A lysine projects from a helix of the bacterial CRISPR-associated endoribonuclease Cas2 into a cluster of aspartates on an antibody Fv. It marks the basic end of a site whose other end is an acidic loop. All structures and outcomes here are computed, so each verdict reflects a prediction rather than a measured affinity.

Cas2 target: MRGKPLRYVICYDIPDDKRRIKVARCLDGYGDRVQFSVFEALIDNTLMERLAGELEELIDEAEDSVRIYPMCSSCAAKVRKLGVMQPGPEVGEEIVFIV

Starting Fv: VH: EVQLVQSGAEVKKPGESLKISCKGSGYTFTLSLIAWVRQMPGKGLEWMGMIDAYDSDIRYSPSFQGQVTISADKSITTAYLQWSSLKASDTAMYYCARVRPSPSSIYDYWGQGTLVTVSS VL: DIVMTQTPLSSPVTLGQPASISCRSSQSLVDDYGRNLLSWLQQRPGQPPRLLIYKASTRASGVPDRFSGSGAGTDFTLKISRVEAEDVGVYYCMQVLQYPHTFGGGTKVEIK

This is the structural model for those sequences.
Amino acid sequence: MRGKPLRYVICYDIPDDKRRIKVARCLDGYGDRVQFSVFEALIDNTLMERLAGELEELIDEAEDSVRIYPMCSSCAAKVRKLGVMQPGPEVGEEIVFIV
Amino acid sequence: EVQLVQSGAEVKKPGESLKISCKGSGYTFTLSLIAWVRQMPGKGLEWMGMIDAYDSDIRYSPSFQGQVTISADKSITTAYLQWSSLKASDTAMYYCARVRPSPSSIYDYWGQGTLVTVSS
Amino acid sequence: DIVMTQTPLSSPVTLGQPASISCRSSQSLVDDYGRNLLSWLQQRPGQPPRLLIYKASTRASGVPDRFSGSGAGTDFTLKISRVEAEDVGVYYCMQVLQYPHTFGGGTKVEIK
Repeated sequence: MRGKPLRYVICYDIPDDKRRIKVARCLDGYGDRVQFSVFEALIDNTLMERLAGELEELIDEAEDSVRIYPMCSSCAAKVRKLGVMQPGPEVGEEIVFIV
Repeated sequence: EVQLVQSGAEVKKPGESLKISCKGSGYTFTLSLIAWVRQMPGKGLEWMGMIDAYDSDIRYSPSFQGQVTISADKSITTAYLQWSSLKASDTAMYYCARVRPSPSSIYDYWGQGTLVTVSS
Repeated sequence: DIVMTQTPLSSPVTLGQPASISCRSSQSLVDDYGRNLLSWLQQRPGQPPRLLIYKASTRASGVPDRFSGSGAGTDFTLKISRVEAEDVGVYYCMQVLQYPHTFGGGTKVEIK
């Protein structure tokens, strides 16, 4: 069943730099980085299950943690945003220059 | 579905160069590694090395360091194995495999193999 | 380099009977988290290798439950509970604890 998209908040704590970069790269394909280790994605259940499976293949279960929080539309509308919004690339991530 | 498709069989003479390919599809190429494995006629498997498709970080087996070059072109999701000067002893089947990087280097999909024959 | 030693070199088996393959490593394959980083591969005649088991005992997707892996440290076993005609081939163990990754010499399973 193709469900209506939900807004998901994806948070991670990954000590290894290479694994952390790959997780962030994976998440870039589904949503947007909103904080250093926090992404938001507006995706349906089929895409969420695909994302979860891909993240499982990338993380080390003994060191890494990932949390995925679904938000209903009414809850998503109530999000409060304080301070600066668009974080820069995480340390060690590739920086692309347009020339 | 995940596939690794290798270039076709090669017949070469000693001293010639060769570059064989392994094209990945059905997955995000830059999130996995590609390993190369040699199997000489009638023999077992030998690990040659591995490349991280994200940053082109390469690990070679000491036995193959300096003998081959492993590379990748992520824009066309393809890994390569190449020789600058083939020897008759390079006659073998060469496999590529997808390697999931964590937690335990899982070699979960394999290419069909490329037969390389080097003879005068 | 971690040396992987397989026994037997050849295992002729009657259809429907069990087969057991041993793999021994020259040093422990246990990582810092207690995982045994040993894989089993199957190579049918004329085909590429196929992953059967990883982390010593975890079956890969699509692998029949007649295949099981066990063992820890330096001693590992692959068992086929009831050998079928399609199980003919060469079986390799492979350590993935440290570089270079290394294979055992292979065990040929054939129907007698």

Numbering is sequential along each chain. Antibody residues carry the prefix VH or VL, and all others belong to Cas2. The lysine, Lys18, pairs with VH Asp52, VH Asp55 and VH Asp57, while CDR-H3 and VL face Glu57 and the loop from Asp60 to Glu63. Each mutant is made from, and compared with, the best design so far, called the reference.

## Mutant 1: VH 31 and 103

VH Leu31Phe enlarges a side chain resting on Lys22, Cys26 and Leu58, and VH Pro103Lys replaces a proline lying against Asp60. With both, the binder is expected to bind far more tightly, and this mutant becomes the reference. The ring also reaches Arg25, while the lysine makes a backbone hydrogen bond to Asp60 and a salt bridge to Glu63. Nearby, VH Pro101 now meets Arg19 and Leu58, and VH Ser102 hydrogen-bonds to Asp60. Packing and charge pairing may both contribute.

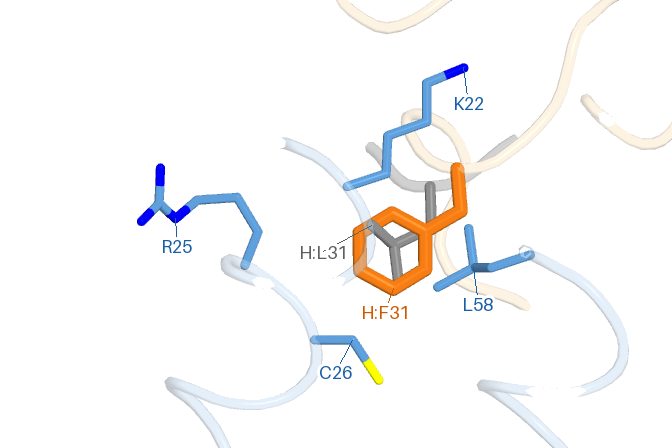
VH Leu31Phe, old side chain gray and new orange, with target residues Lys22, Arg25, Cys26 and Leu58 in blue. Only one of the repeated predictions is pictured each time, with dashes for its possible hydrogen bonds; a bond that most other predictions lack is treated as absent in the text.

## Mutant 2: VH 31

VH Phe31Leu removes the ring covering Lys22, Arg25, Cys26 and Leu58. Once it is introduced, the modelled interaction weakens. Leucine keeps only Lys22 and Leu58, suggesting that phenylalanine's broader surface helps in this background.

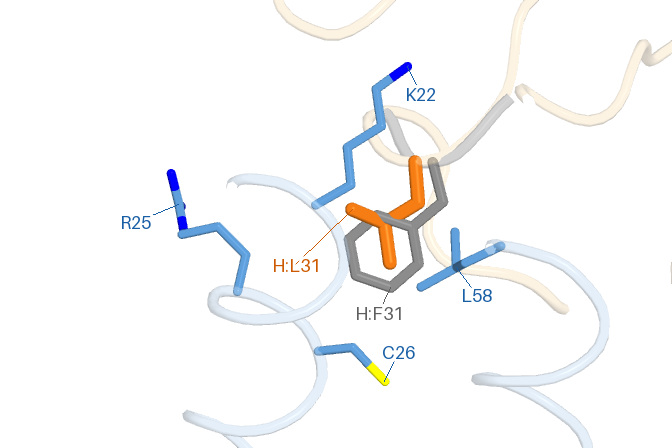
VH Phe31Leu beside Lys22, Arg25, Cys26 and Leu58.

## Mutant 3: VH 55 and 102

VH Asp55Ile replaces a salt-bridge partner of Lys18, and VH Ser102Arg a hydrogen-bond partner of Asp60. Relative to the reference, the pair is predicted to be highly detrimental to binding. No reliable binding geometry emerges. Lost charge pairing or crowding near Asp60 could be responsible.

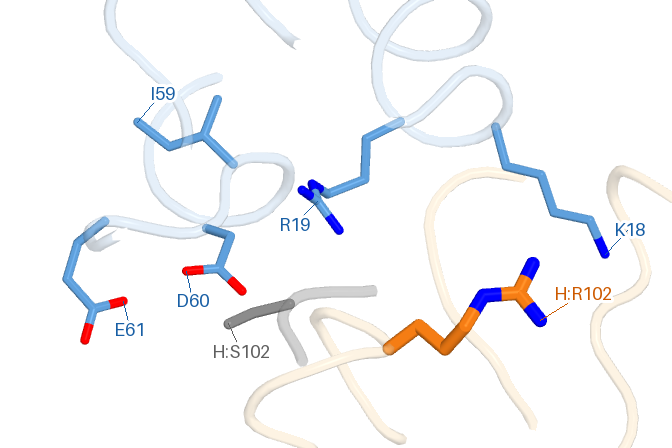
VH Ser102Arg laid onto the reference pose, near Arg19, Asp60 and Glu61.

## Mutant 4: VH 53 and 103, VL 33

VH Ala53Pro alters a residue without lasting target contact, VH Lys103Ile one holding Asp60 and Glu63, and VL Tyr33Arg one touching Ala62 and hydrogen-bonding to Glu63. Under these mutations, predicted binding is far worse. The antibody cannot be placed with confidence, perhaps because Glu63 loses its partners, although proline might also distort CDR-H2.

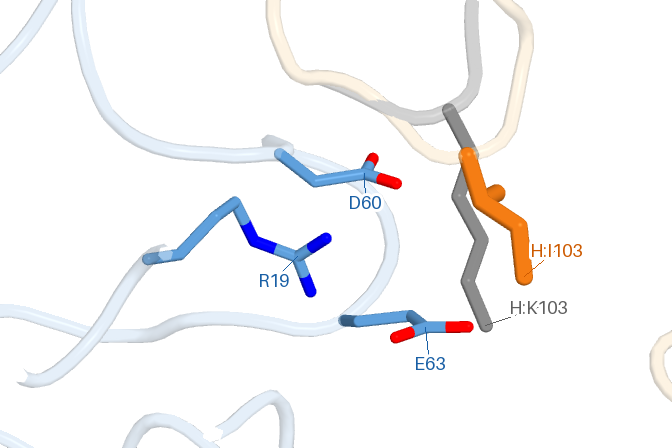
VH Lys103Ile with Arg19, Asp60 and Glu63.

## Mutant 5: VH 54

VH Tyr54Leu exchanges a ring lying on Ile21 and Lys22 for a branched chain. With it, the binder is expected to bind about as tightly, and the reference stands. Leucine covers the same residues, so nonpolar contact appears sufficient.

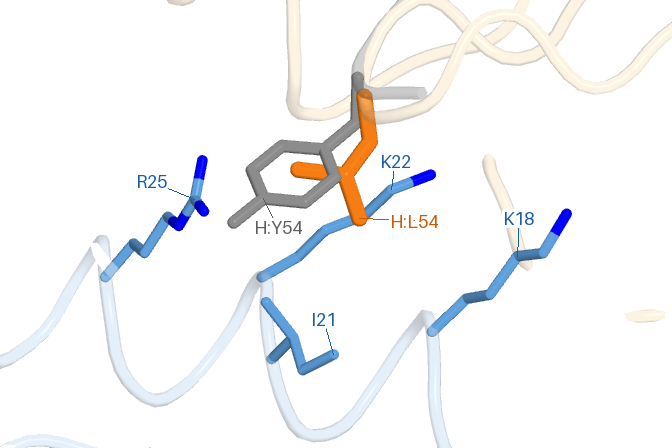
VH Tyr54Leu beside Lys18, Ile21, Lys22 and Arg25.

## Mutant 6: VH 31, VL 35

VH Phe31Leu, at the patch around Cys26, accompanies VL Arg35Gln, which replaces an arginine bridging Asp60 and Glu61 and touching Ala62. Once both are introduced, the computed interaction weakens sharply, leaving no dependable pose. The loss exceeds that from VH Phe31Leu alone, implicating the missing arginine.

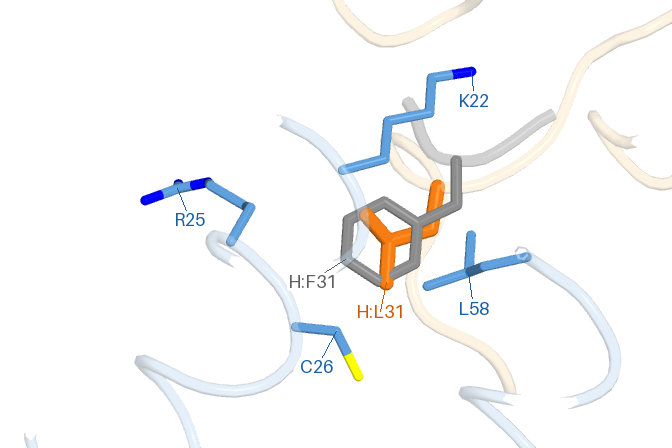
VH Phe31Leu facing Lys22, Arg25, Cys26 and Leu58.

## Mutant 7: VH 102, VL 35

VH Ser102Arg and VL Arg35Tyr both replace partners of Asp60. The combination is predicted to be severely detrimental, and its geometry is uncertain. An arginine in CDR-H3 apparently cannot stand in for the one removed from CDR-L1.

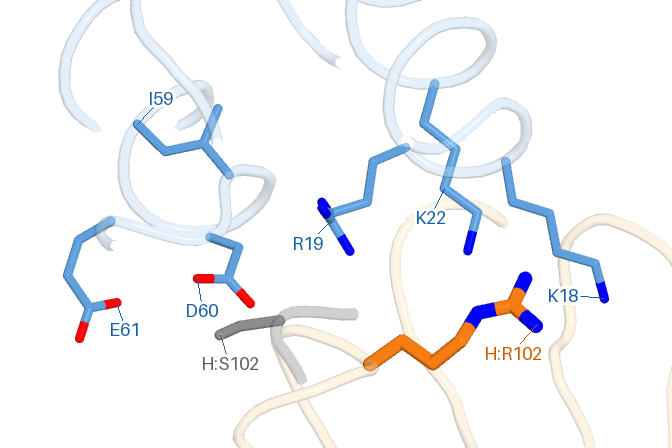
VH Ser102Arg superimposed on the reference pose, near Ile59, Asp60 and Glu61.

## Mutant 8: VL 35

VL Arg35Tyr alone replaces the side chain paired with Asp60 and Glu61. Under this mutation, modelled binding is far worse. No trustworthy pose remains, probably because a neutral ring cannot satisfy neighboring carboxylates as a guanidinium group does.

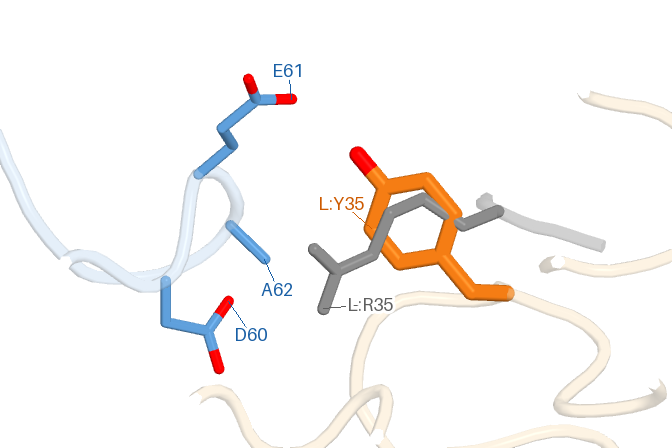
VL Arg35Tyr with Asp60, Glu61 and Ala62.

## Mutant 9: VH 102, VL 35

VH Ser102Asn and VL Arg35Lys change partners of Asp60 while preserving polarity and charge. With them, the binder is expected to bind much less tightly. Its placement is unresolved. Shape seems to matter as well as charge, although neither mutation can be blamed individually.

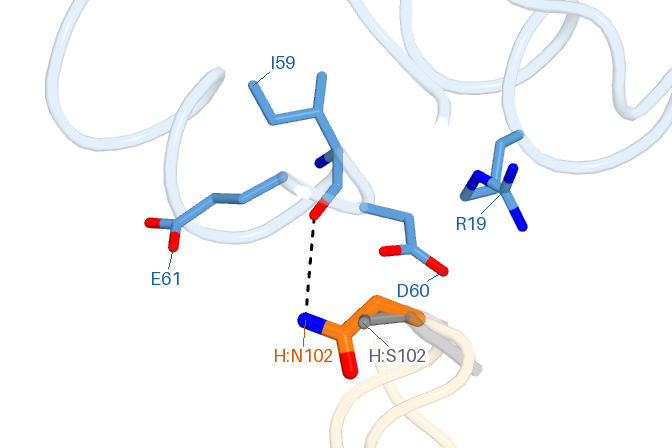
VH Ser102Asn beside Arg19, Ile59, Asp60 and Glu61.

## Mutant 10: VH 102 and 104

VH Ser102Lys replaces the hydroxyl bonded to Asp60, and VH Ser104His a residue grazing Asp60 and Glu61. Once they are introduced, the predicted interaction weakens greatly. The lysine reaches Glu61 and the Glu56 backbone, while the histidine stays peripheral. However, VH Arg98 loses Glu57 and VH Pro101 loses Arg19, suggesting that added bulk unseats CDR-H3.

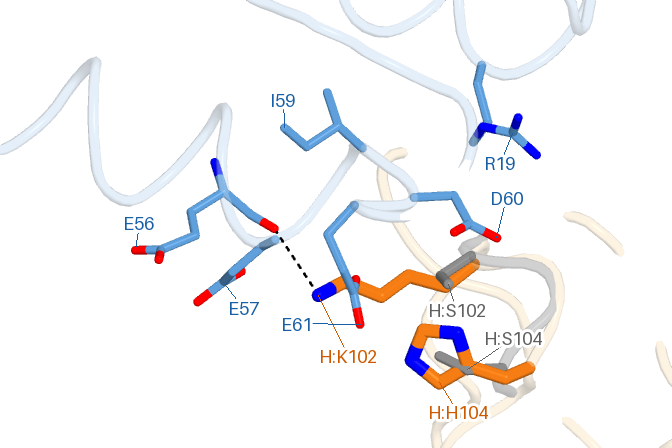
VH Ser102Lys and VH Ser104His near Glu56, Glu57, Asp60 and Glu61.

## Mutant 11: VH 98, VL 33

VH Arg98Gln neutralizes a salt-bridge partner of Glu57, and VL Tyr33Phe deletes the hydroxyl of a tyrosine bonded to Glu63. Together they are expected to be detrimental to binding. Glutamine makes no lasting contact, and phenylalanine keeps the packing without the hydrogen bond. Either polar loss could explain the decline.

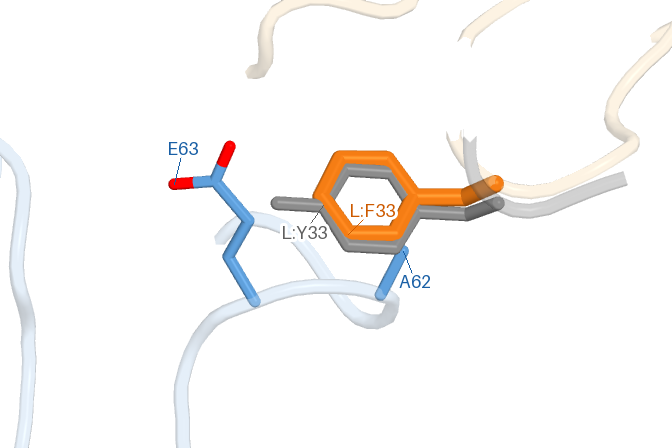
VL Tyr33Phe against Ala62 and Glu63.

## Mutant 12: VH 33 and 100

VH Leu33Phe enlarges a residue brushing Lys22, and VH Arg100Glu reverses a charge lying against Glu57. Under this pair, computed binding is far worse, with no well-defined complex. Repulsion from Glu57 is plausible, as is crowding by the ring.

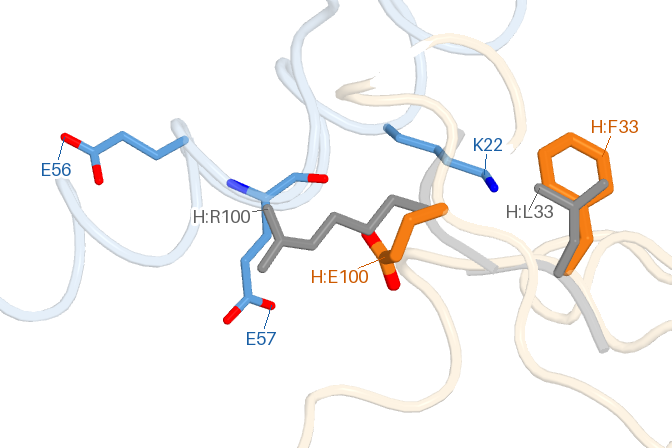
VH Arg100Glu and VH Leu33Phe with Lys22, Glu56 and Glu57.

## Mutant 13: VH 30 and 31

VH Thr30Asp changes a residue skimming Lys22, and VH Phe31Trp expands the ring on Lys22, Arg25, Cys26 and Leu58. With both, the binder is expected to bind less tightly. Aspartate remains marginal, while tryptophan gains Glu54 and a backbone hydrogen bond to Lys22 but loses Arg25. These contacts do not clearly explain the result.

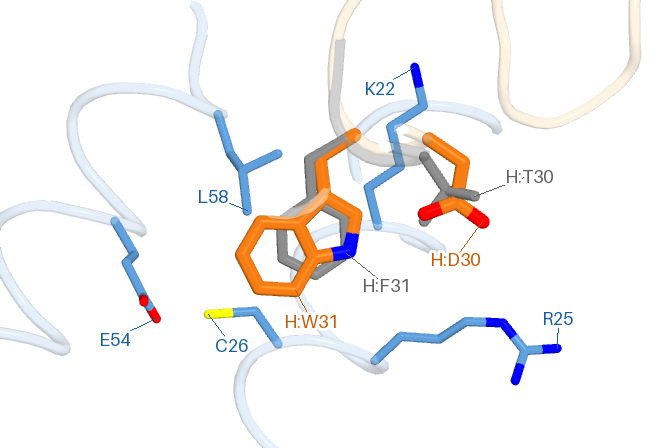
VH Phe31Trp and VH Thr30Asp near Lys22, Arg25, Cys26, Glu54 and Leu58.

## Mutant 14: VH 98 and 100

VH Arg98Leu and VH Arg100Val replace the arginines at Glu57. Once they are introduced, the modelled interaction weakens drastically, and no credible pose is found. Hydrocarbon side chains presumably leave the carboxylate without a countercharge.

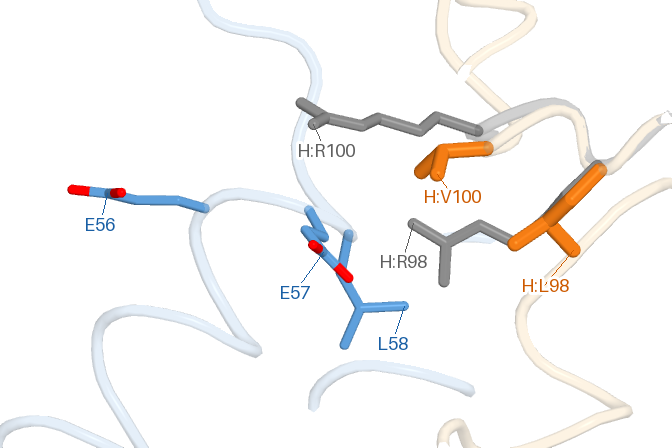
VH Arg98Leu and VH Arg100Val laid onto the reference pose, beside Glu56, Glu57 and Leu58.

## Mutant 15: VH 32

VH Ser32Phe replaces a serine that makes no persistent target contact. It is predicted to be beneficial for binding, and it joins the reference. The ring lies against Glu57 and Leu58, and VH Pro101 gains contact with Lys22. The likely advantage is wider nonpolar burial around Leu58.

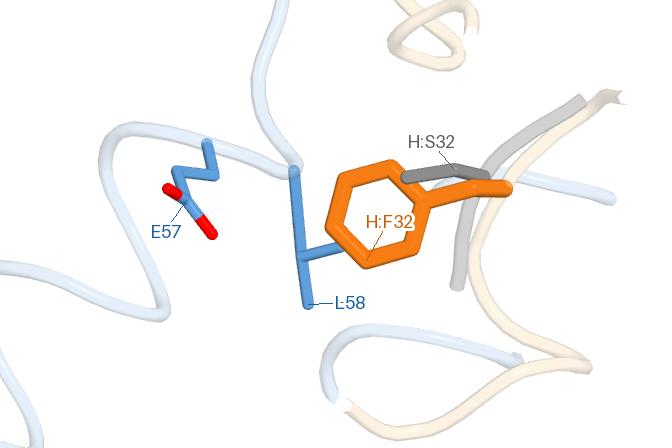
VH Ser32Phe with Glu57 and Leu58.

## Mutant 16: VH 52 and 103, VL 35

VH Asp52Gly replaces a partner of Lys18 and Lys22, VH Lys103Arg one of Asp60 and Glu63, and VL Arg35Ser one of Asp60 and Glu61. Under these mutations, predicted binding is far worse. The pose is indeterminate, plausibly because both ends of the site lose salt bridges.

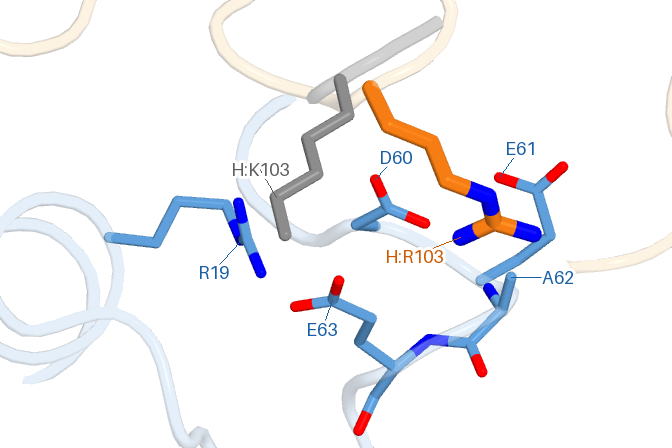
VH Lys103Arg overlaid on the reference pose, near Arg19, Asp60 and Glu63.

## Mutant 17: VH 31

VH Phe31Leu removes the ring on Lys22, Arg25, Cys26 and Leu58, now with VH Phe32 alongside. With it, the binder is expected to bind about as tightly, and the reference is retained. Leucine keeps all but Arg25. The adjacent phenylalanine may make this ring dispensable.

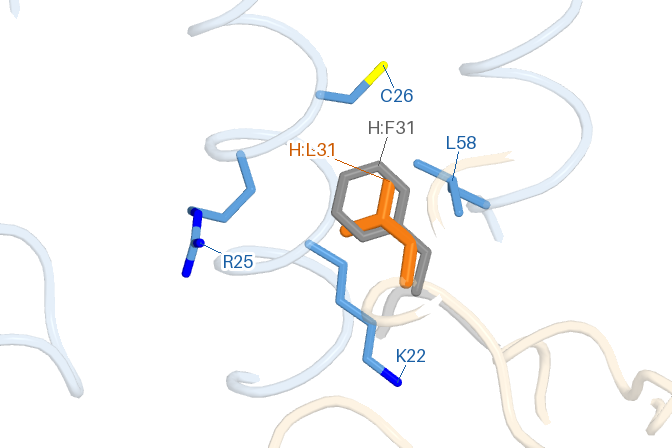
VH Phe31Leu among Lys22, Arg25, Cys26 and Leu58.

## Mutant 18: VH 30, 31 and 54

VH Thr30Glu alters the residue skimming Lys22, VH Phe31Leu the ring over Cys26 and its neighbors, and VH Tyr54Leu the ring on Ile21 and Lys22. Once all are introduced, the predicted interaction strengthens, and this mutant becomes the reference. Glutamate forms a salt bridge with Arg25, and the leucines retain the rings' partners, although framework VH Lys74 brings a like charge near Arg25. Since each leucine has been neutral alone, the bridge is a plausible cause, but no mutant isolates it.

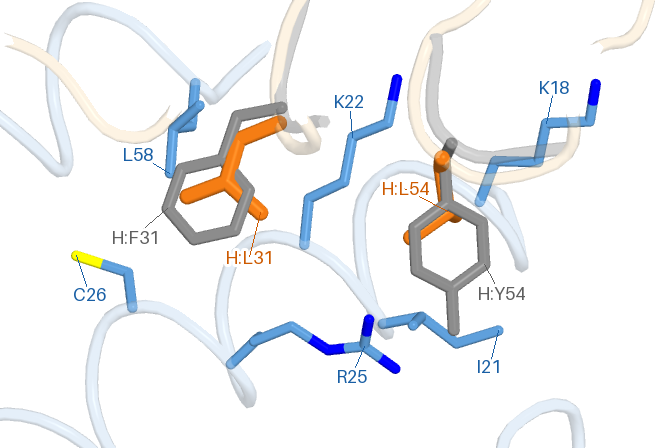
VH Phe31Leu and VH Tyr54Leu with Ile21, Lys22, Arg25, Cys26 and Leu58.

## What the predictions favor

Mutant 18 is the best overall and is predicted to bind far better than the start. It differs by VH Thr30Glu, VH Ser32Phe, VH Tyr54Leu and VH Pro103Lys.

Final Fv: VH: EVQLVQSGAEVKKPGESLKISCKGSGYTFELFLIAWVRQMPGKGLEWMGMIDALDSDIRYSPSFQGQVTISADKSITTAYLQWSSLKASDTAMYYCARVRPSKSSIYDYWGQGTLVTVSS VL: DIVMTQTPLSSPVTLGQPASISCRSSQSLVDDYGRNLLSWLQQRPGQPPRLLIYKASTRASGVPDRFSGSGAGTDFTLKISRVEAEDVGVYYCMQVLQYPHTFGGGTKVEIK

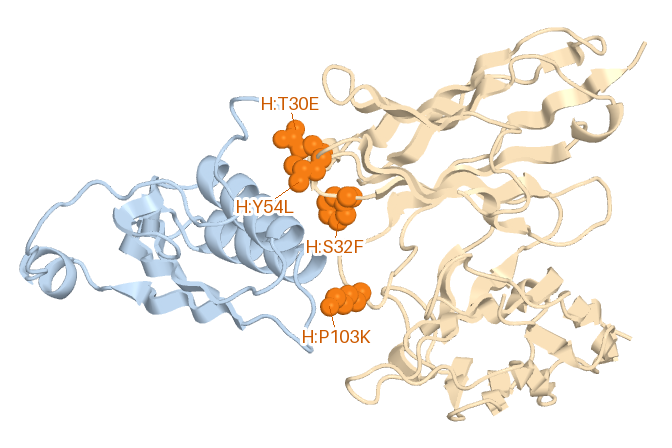
The final complex, with Cas2 pale blue, the Fv pale orange and side chains differing from the start as orange spheres.

On the acidic side, the predictions favor positive partners: VH Arg98 and VH Arg100 at Glu57, VH Lys103 at Glu63 and, most clearly, VL Arg35 at Asp60 and Glu61. Small VH Ser102 and aromatic VL Tyr33 supply hydrogen bonds. On the basic side, they favor carboxylates, with the CDR-H2 aspartates around Lys18 and probably VH Glu30 at Arg25.

Between these poles they favor nonpolar packing, notably VH Phe32 against Leu58. With that ring present, leucine or phenylalanine serves at VH 31, and VH 54 accepts leucine or tyrosine. They argue against replacing VL Arg35 and, on evidence from combined mutations only, against enlarging VH Ser102, placing tryptophan at VH 31, or neutralizing or reversing the paired charges.